Designing a nanobody against holo-[acyl-carrier-protein] synthase

How does a binder grip a surface that offers few side chains to hold? This site on holo-[acyl-carrier-protein] synthase from Actinomycetes includes a loop of glycine, alanine and proline, whose only polar groups belong to the backbone. Beside it, helices mix charged residues with hydrophobic ones. All structures and binding effects described here are computed estimates that experiments would have to confirm.

Target sequence: MSTFPTATPAPGPDHDFGGRAFPPRDDGTVVGVGIDVVGIARLTEMLERTPALLERLLTPSERALSAASRAARVAAKEAVGKALGAPGDFSWQDVTVERTGVRRPYLRLRGATLRAAEQQGVAHLHLSLSHDGDIATAIVVAERGRP

Starting nanobody: QVQLVESGGGPVEAGGSLRLSCAASGRTSDIYAMAWFRQAPGKEREFLSVLNLQYGSTSIADSVKGRFTMSRDPAKITVYLQMNGLKPEDTAVYYCAALKRGASLLVDLTSTYADWGQGTQVTVSS

Here is the predicted structure of the unmutated complex.
Amino acid sequence: MSTFPTATPAPGPDHDFGGRAFPPRDDGTVVGVGIDVVGIARLTEMLERTPALLERLLTPSERALSAASRAARVAAKEAVGKALGAPGDFSWQDVTVERTGVRRPYLRLRGATLRAAEQQGVAHLHLSLSHDGDIATAIVVAERGRP
Amino acid sequence: QVQLVESGGGPVEAGGSLRLSCAASGRTSDIYAMAWFRQAPGKEREFLSVLNLQYGSTSIADSVKGRFTMSRDPAKITVYLQMNGLKPEDTAVYYCAALKRGASLLVDLTSTYADWGQGTQVTVSS
């Protein structure tokens, strides 16, 4: 498939590109995908300016972590919310990032956020975290169970 | 750039009802959620409700829960605020705001929203 537009069209929607589209689906195995980016210095400044945000955004085990690790946790929680369709039944305190014995991160949910995930058919949550320089990132994939 | 236009405000008697509308136009594909705030004279803007445009899920402030309901037009990027049992203390300018994809989910903070409408006045007489 290759169709070149005539000389007349200005850049815009690519009507003649062809190929195969992969639109969002409600009937596949993925319930949702969330991604988030957090500025580490910016979050640190927010927490200094408004100390109550520390207890709002982070669960107890997360609060003593380094600035980069706290930012990654905030990114992970926001990615969870986005994957599950927040705003709605989402709470920052319902989500904790934990690590296996070999230091791989994973998610633990509780409360209303867990129930929202279950109501959408989520059977698995996949998490990847990264940070570099002043930026922390997280991606979450919510996968439904087999029918 | 997103443009937000509120409508439906005006005078109303105590105990009455109003339905506010907010229509979004422009680069609406970037909008993840839409929210309602209000600002009474001499006070800061107060969060009322937010709605996720894809899922239709909402979060409503405790101060108006049971009286205010947020909804959307499924055919348009338009949200509504149904206000029942209005009281004189509901008198305020009501603002619509848009939450961009990638923005923080601290949805009750005004700083979280980059796009705002100009507001519509609601005046509740006793």

Numbering is sequential along each chain and follows no antibody scheme. Residues belong to the binder unless marked as the target's.

In the starting model, Y32 in CDR1 and N52 and S57 in CDR2 hydrogen bond to the backbone of the target loop at G85 to P87, while A33, V50 and Y55 rest against it. CDR3 reaches the helices through S104, L105, L106 and D108. Each variant is built on the best design so far, the incumbent, and compared with it.

The N52S+S57D edits severely compromise predicted affinity. Both original CDR2 residues hydrogen bond to the target backbone, N52 at G85 and A86, and S57 at G85 and P87. The variant has no reliable pose. Serine may be too short to replace asparagine, and aspartate cannot donate a hydrogen bond to a carbonyl.

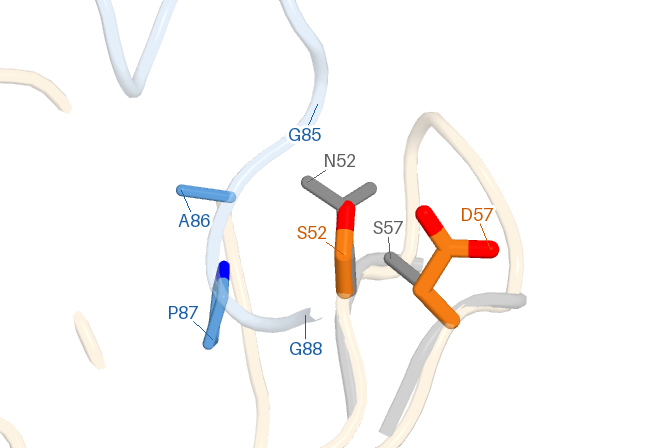
N52S+S57D laid onto the incumbent's pose near target G85 to G88, with old side chains gray, new ones orange and target residues blue. These views use one predicted model apiece and draw its polar contacts as dashes; the text follows the consensus of the predictions, so the two can differ.

For A103L+L105K, the prediction is strongly unfavorable. In CDR3, A103 only grazes target E78 and K82, but L105 nestles against target E78, G81 and W92 and bonds to E78 through its own backbone. No convincing complex remains, perhaps because lysine brings charge into a place suited to hydrocarbon, though added bulk at 103 could also matter.

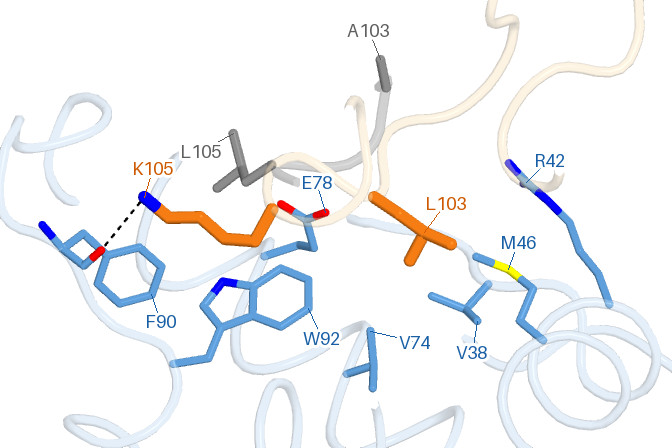
A103L+L105K with target M46, E78, F90 and W92.

Our calculations indicate that Y55F+S57Y+L105V greatly disfavors complex formation, leaving the binder's placement uncertain. Y55, which lies against target G85, loses its hydroxyl, the small hydrogen bonding S57 becomes a large ring, and L105 shortens. Crowding at the loop and poorer reach toward target W92 are both plausible causes.

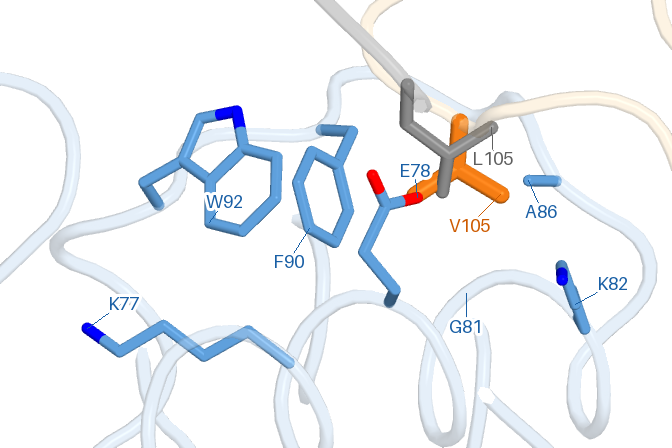
L105V with target E78, G81, F90 and W92.

Y55R+V107K is worth a look, because it sharply impairs modelled binding. In the incumbent, Y55 covers target G85, and V107 in CDR3 brushes target P87. The variant cannot be placed with confidence. Both edits put positive charge beside uncharged loop residues, and this pair alone cannot tell us which is costly.

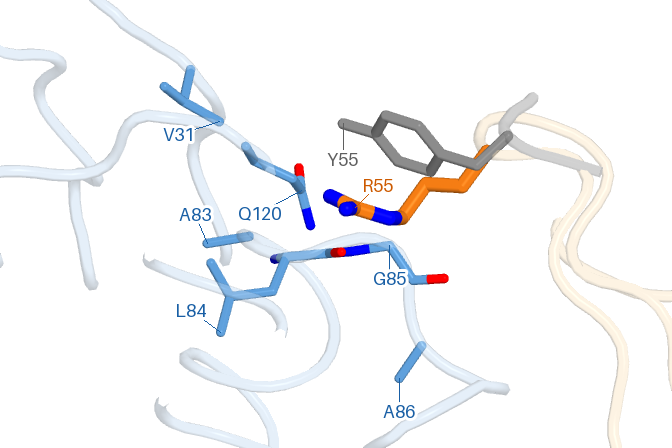
Y55R laid onto the incumbent's pose near target A83, G85 and Q120.

Set against the incumbent, Y32R+S57G is predicted to bind far worse. The edits remove the tyrosine that leans on target A86 and bonds to its backbone, along with the serine hydroxyl that bonds to the same loop. No dependable pose emerges, suggesting that flexible arginine and bare glycine cannot together replace those contacts.

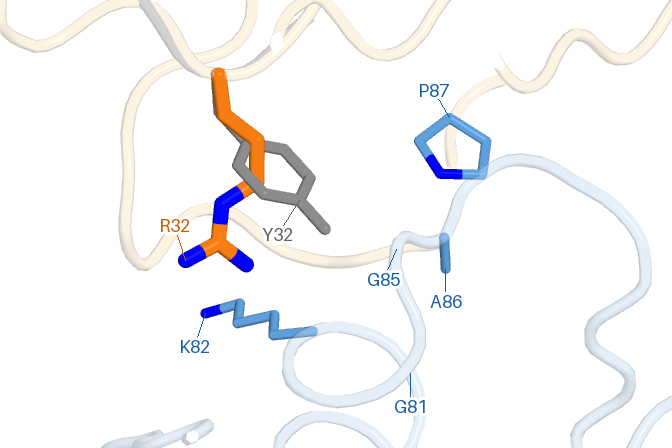
Y32R laid onto the incumbent's pose near target K82, A86 and P87.

The K100G+V107F edits in CDR3 boost predicted affinity. Where valine hardly reached target P87, phenylalanine lies against both A86 and P87, and binder L105 gains contact with target K82. Aromatic rings pack well on proline, which offers a likely explanation. Position 100 has no steady contact before or after, though glycine could alter the shape of CDR3. Both edits are carried forward.

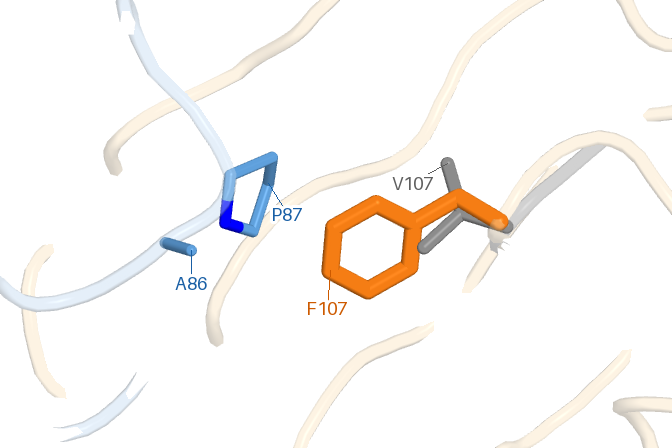
V107F with target A86 and P87.

For Y32F+L105Y, the computed effect is strongly unfavorable. Phenylalanine keeps the ring at 32 but lacks a hydroxyl to offer the backbone of target A86. Tyrosine may be too bulky where L105 meets target E78, G81 and K82. The variant gives no trustworthy pose in which to check either idea.

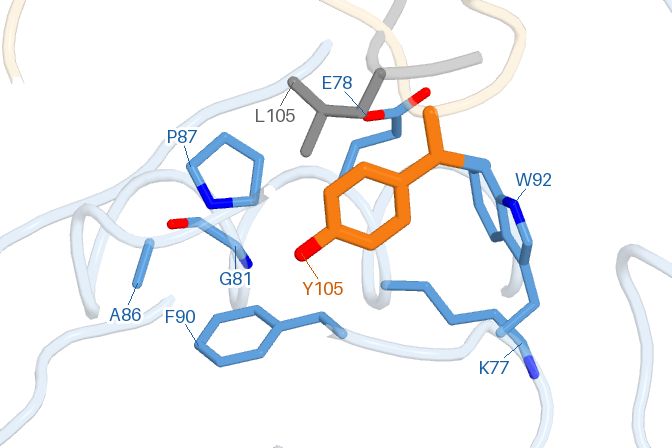
L105Y with target E78, G81, F90 and W92.

Our calculations indicate that S29D+Q54A+Y55R favors complex formation, and all three edits join the incumbent. The contacts do not readily explain why. Positions 29 in CDR1 and 54 in CDR2 have no steady contact in either form, arginine rests on target G85 as tyrosine did, and N52 loses its bond to that glycine. Since R55 is acceptable here, V107K becomes the likelier cause of the Y55R+V107K result, although the backgrounds differ.

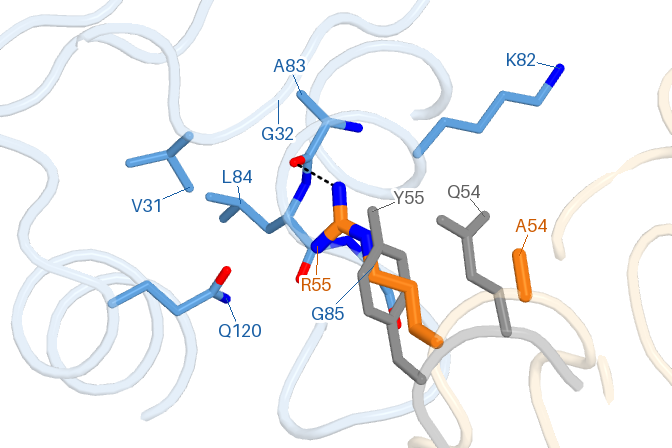
Q54A+Y55R with target A83, L84, G85 and Q120.

S57Q+T58I deserves a look, because it improves predicted binding. By now S57 bonds only to the backbone of target G85, whereas glutamine bonds to the backbones of target L84 and G85 and packs against the latter. T58 merely skimmed the loop, but I58 forms a backbone-to-backbone hydrogen bond with target G88. N52 also regains its bond to target G85. The longer amide probably reaches more backbone, while isoleucine may help position the main chain. Both edits are kept.

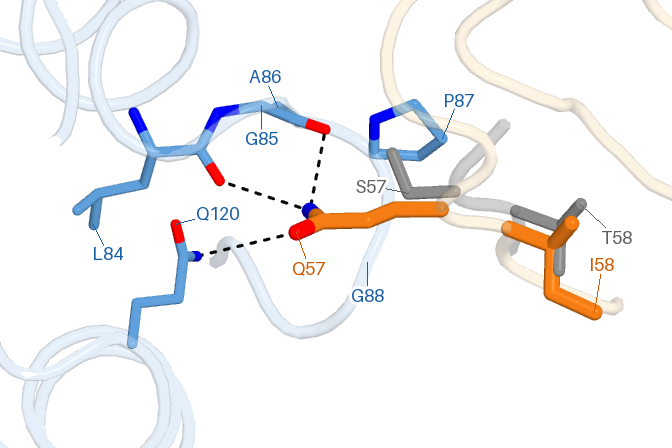
S57Q+T58I with target L84, G85, P87 and G88.

Compared with this new incumbent, L105M+D108I is predicted to bind far worse and has no settled pose. Isoleucine cannot keep the salt bridge from D108 in CDR3 to target R56, and flexible methionine may fit target E78 and G81 less snugly than leucine does.

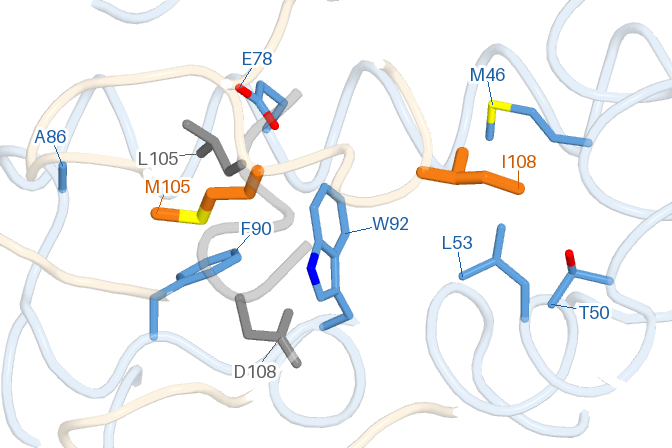
L105M+D108I with target L53, E78, F90 and W92.

The L105G+L109M edits greatly compromise expected affinity, and the complex is no longer well defined. L109 in CDR3 only brushes target R56, so suspicion falls mainly on glycine, which removes the side chain lying against target E78 and G81 and may loosen CDR3.

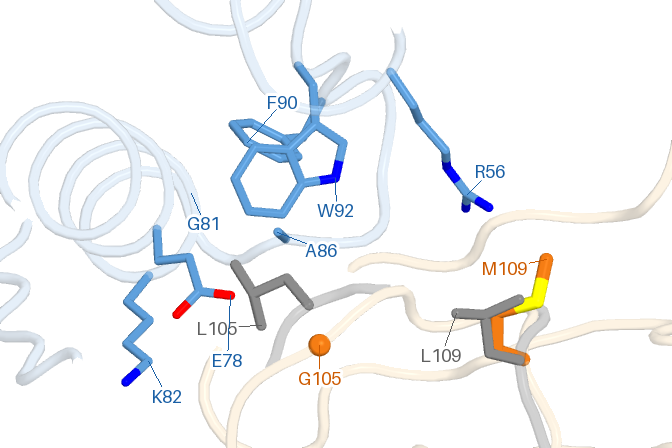
L105G+L109M laid onto the incumbent's pose near target R56, E78, G81 and W92.

For Q57G+D108E, the prediction is strongly unfavorable. Here the new contacts can be read. Glutamate preserves the salt bridge to target R56, but glycine gives up the bonds to target L84 and G85 and scarcely meets the loop. I58 also loses its bond to target G88, and S59 its packing against target P87. The damage therefore seems to spread from position 57 along CDR2, although D108E is not tested alone.

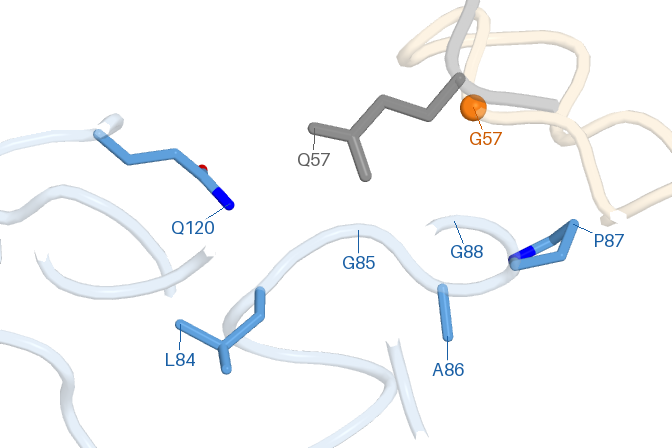
Q57G with target L84, G85, P87 and G88.

Our calculations indicate that Y32N+Q57I heavily disfavors complex formation, with no credible pose. Y32 lies against target K82 and A86 and bonds to the backbone of the latter, a span probably too great for asparagine. Isoleucine has no polar side-chain group to replace the bonds from Q57 to the loop.

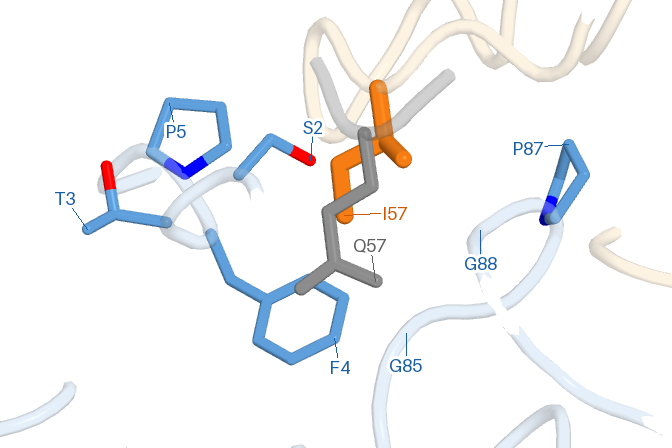
Q57I with target S2 to P5, G85, P87 and G88.

S104K+L105P merits a look, because it severely impairs modelled binding. Target E78 hydrogen bonds with both S104 and the backbone of L105 in the incumbent, while the variant cannot be reliably placed. Lysine might seem a good partner for glutamate, but it may overshoot where serine fits, and proline has no backbone NH to donate.

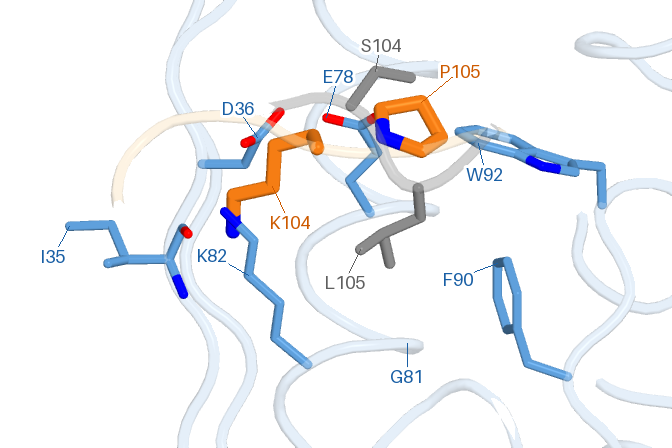
S104K+L105P laid onto the incumbent's pose near target E78, G81, K82 and W92.

Weighed against the incumbent, Q57F+F107M is predicted to bind far worse. It surrenders the amide that bonds to target L84 and G85 and the ring that covers target A86 and P87. No clear binding arrangement remains, which suggests that hydrophobic bulk alone cannot hold this loop.

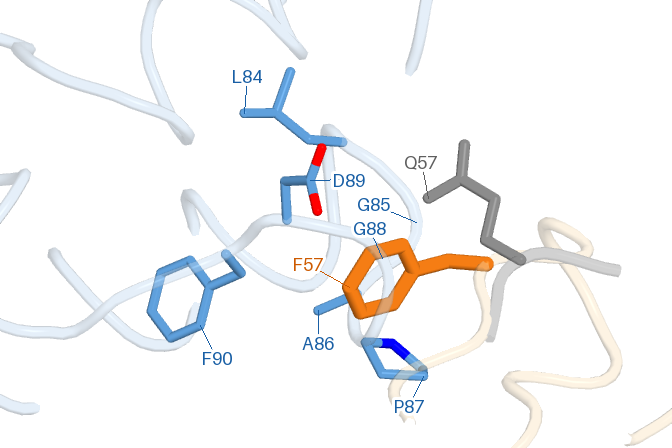
Q57F laid onto the incumbent's pose near target L84 to F90.

The V50W+S59W edits badly compromise computed affinity. Both small CDR2 residues already sit against target P87, as does F107. Two tryptophans probably overfill the space around the proline, although the variant's pose is too uncertain to show a clash.

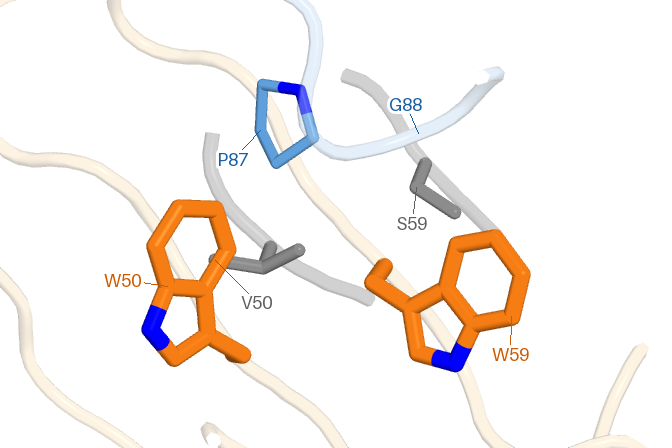
V50W+S59W with target P87 and G88.

For Y32F+L105G+D108T, the predicted effect is strongly unfavorable, and no reliable complex emerges. The edits remove the hydroxyl available to target A86, the leucine packed against target E78 and G81, and the charge paired with target R56. Any or all of these losses could be responsible.

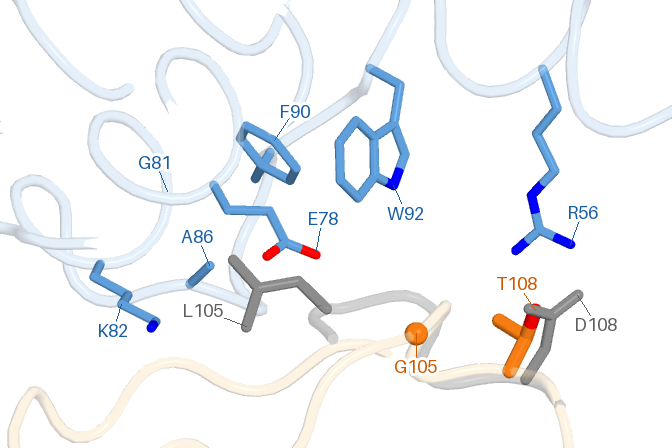
L105G+D108T laid onto the incumbent's pose near target R56, E78, G81 and W92.

The best design overall carries S29D+Q54A+Y55R+S57Q+T58I+K100G+V107F. It is predicted to bind far better than the starting nanobody, and its interface is modelled with confidence.

Final sequence: QVQLVESGGGPVEAGGSLRLSCAASGRTDDIYAMAWFRQAPGKEREFLSVLNLARGQISIADSVKGRFTMSRDPAKITVYLQMNGLKPEDTAVYYCAALGRGASLLFDLTSTYADWGQGTQVTVSS

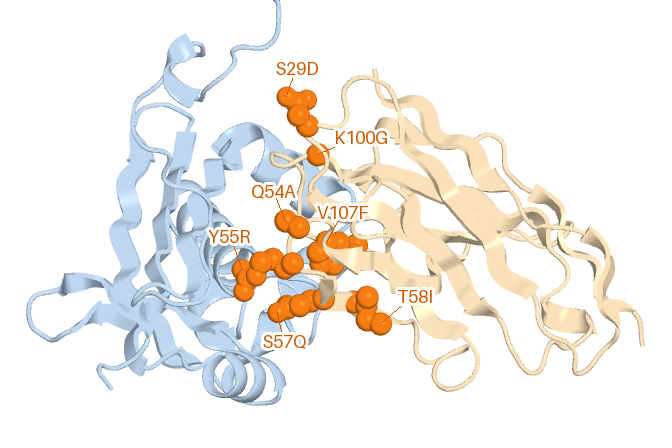
The whole final complex, with the target pale blue, the binder pale orange and side chains that differ from the start as orange spheres.

The predictions favor a binder that hydrogen bonds to the backbone of the target loop while enclosing its proline. Tyrosine at 32 and amides at 52 and 57 supply those bonds, helped by the main chain at 58. In the final model, R55 also bonds to target Q120 and the backbone of target A83. Around target P87, the preferred combination is an aromatic ring at 107 with small side chains at 50 and 59.

On the helices, the favored design meets target E78 with serine at 104 and with leucine and a free backbone NH at 105. The backbone of R101 bonds to target K82, L106 covers target R56, L57 and W92, and an acidic residue at 108 pairs with target R56.

Because every variant combines edits, these preferences are inferences. With that caution, the predictions argue against replacing Y32 or L105, putting a nonpolar, aromatic or acidic residue at 57, adding charge at 107, removing it at 108, or crowding the target's proline from positions 50 and 59.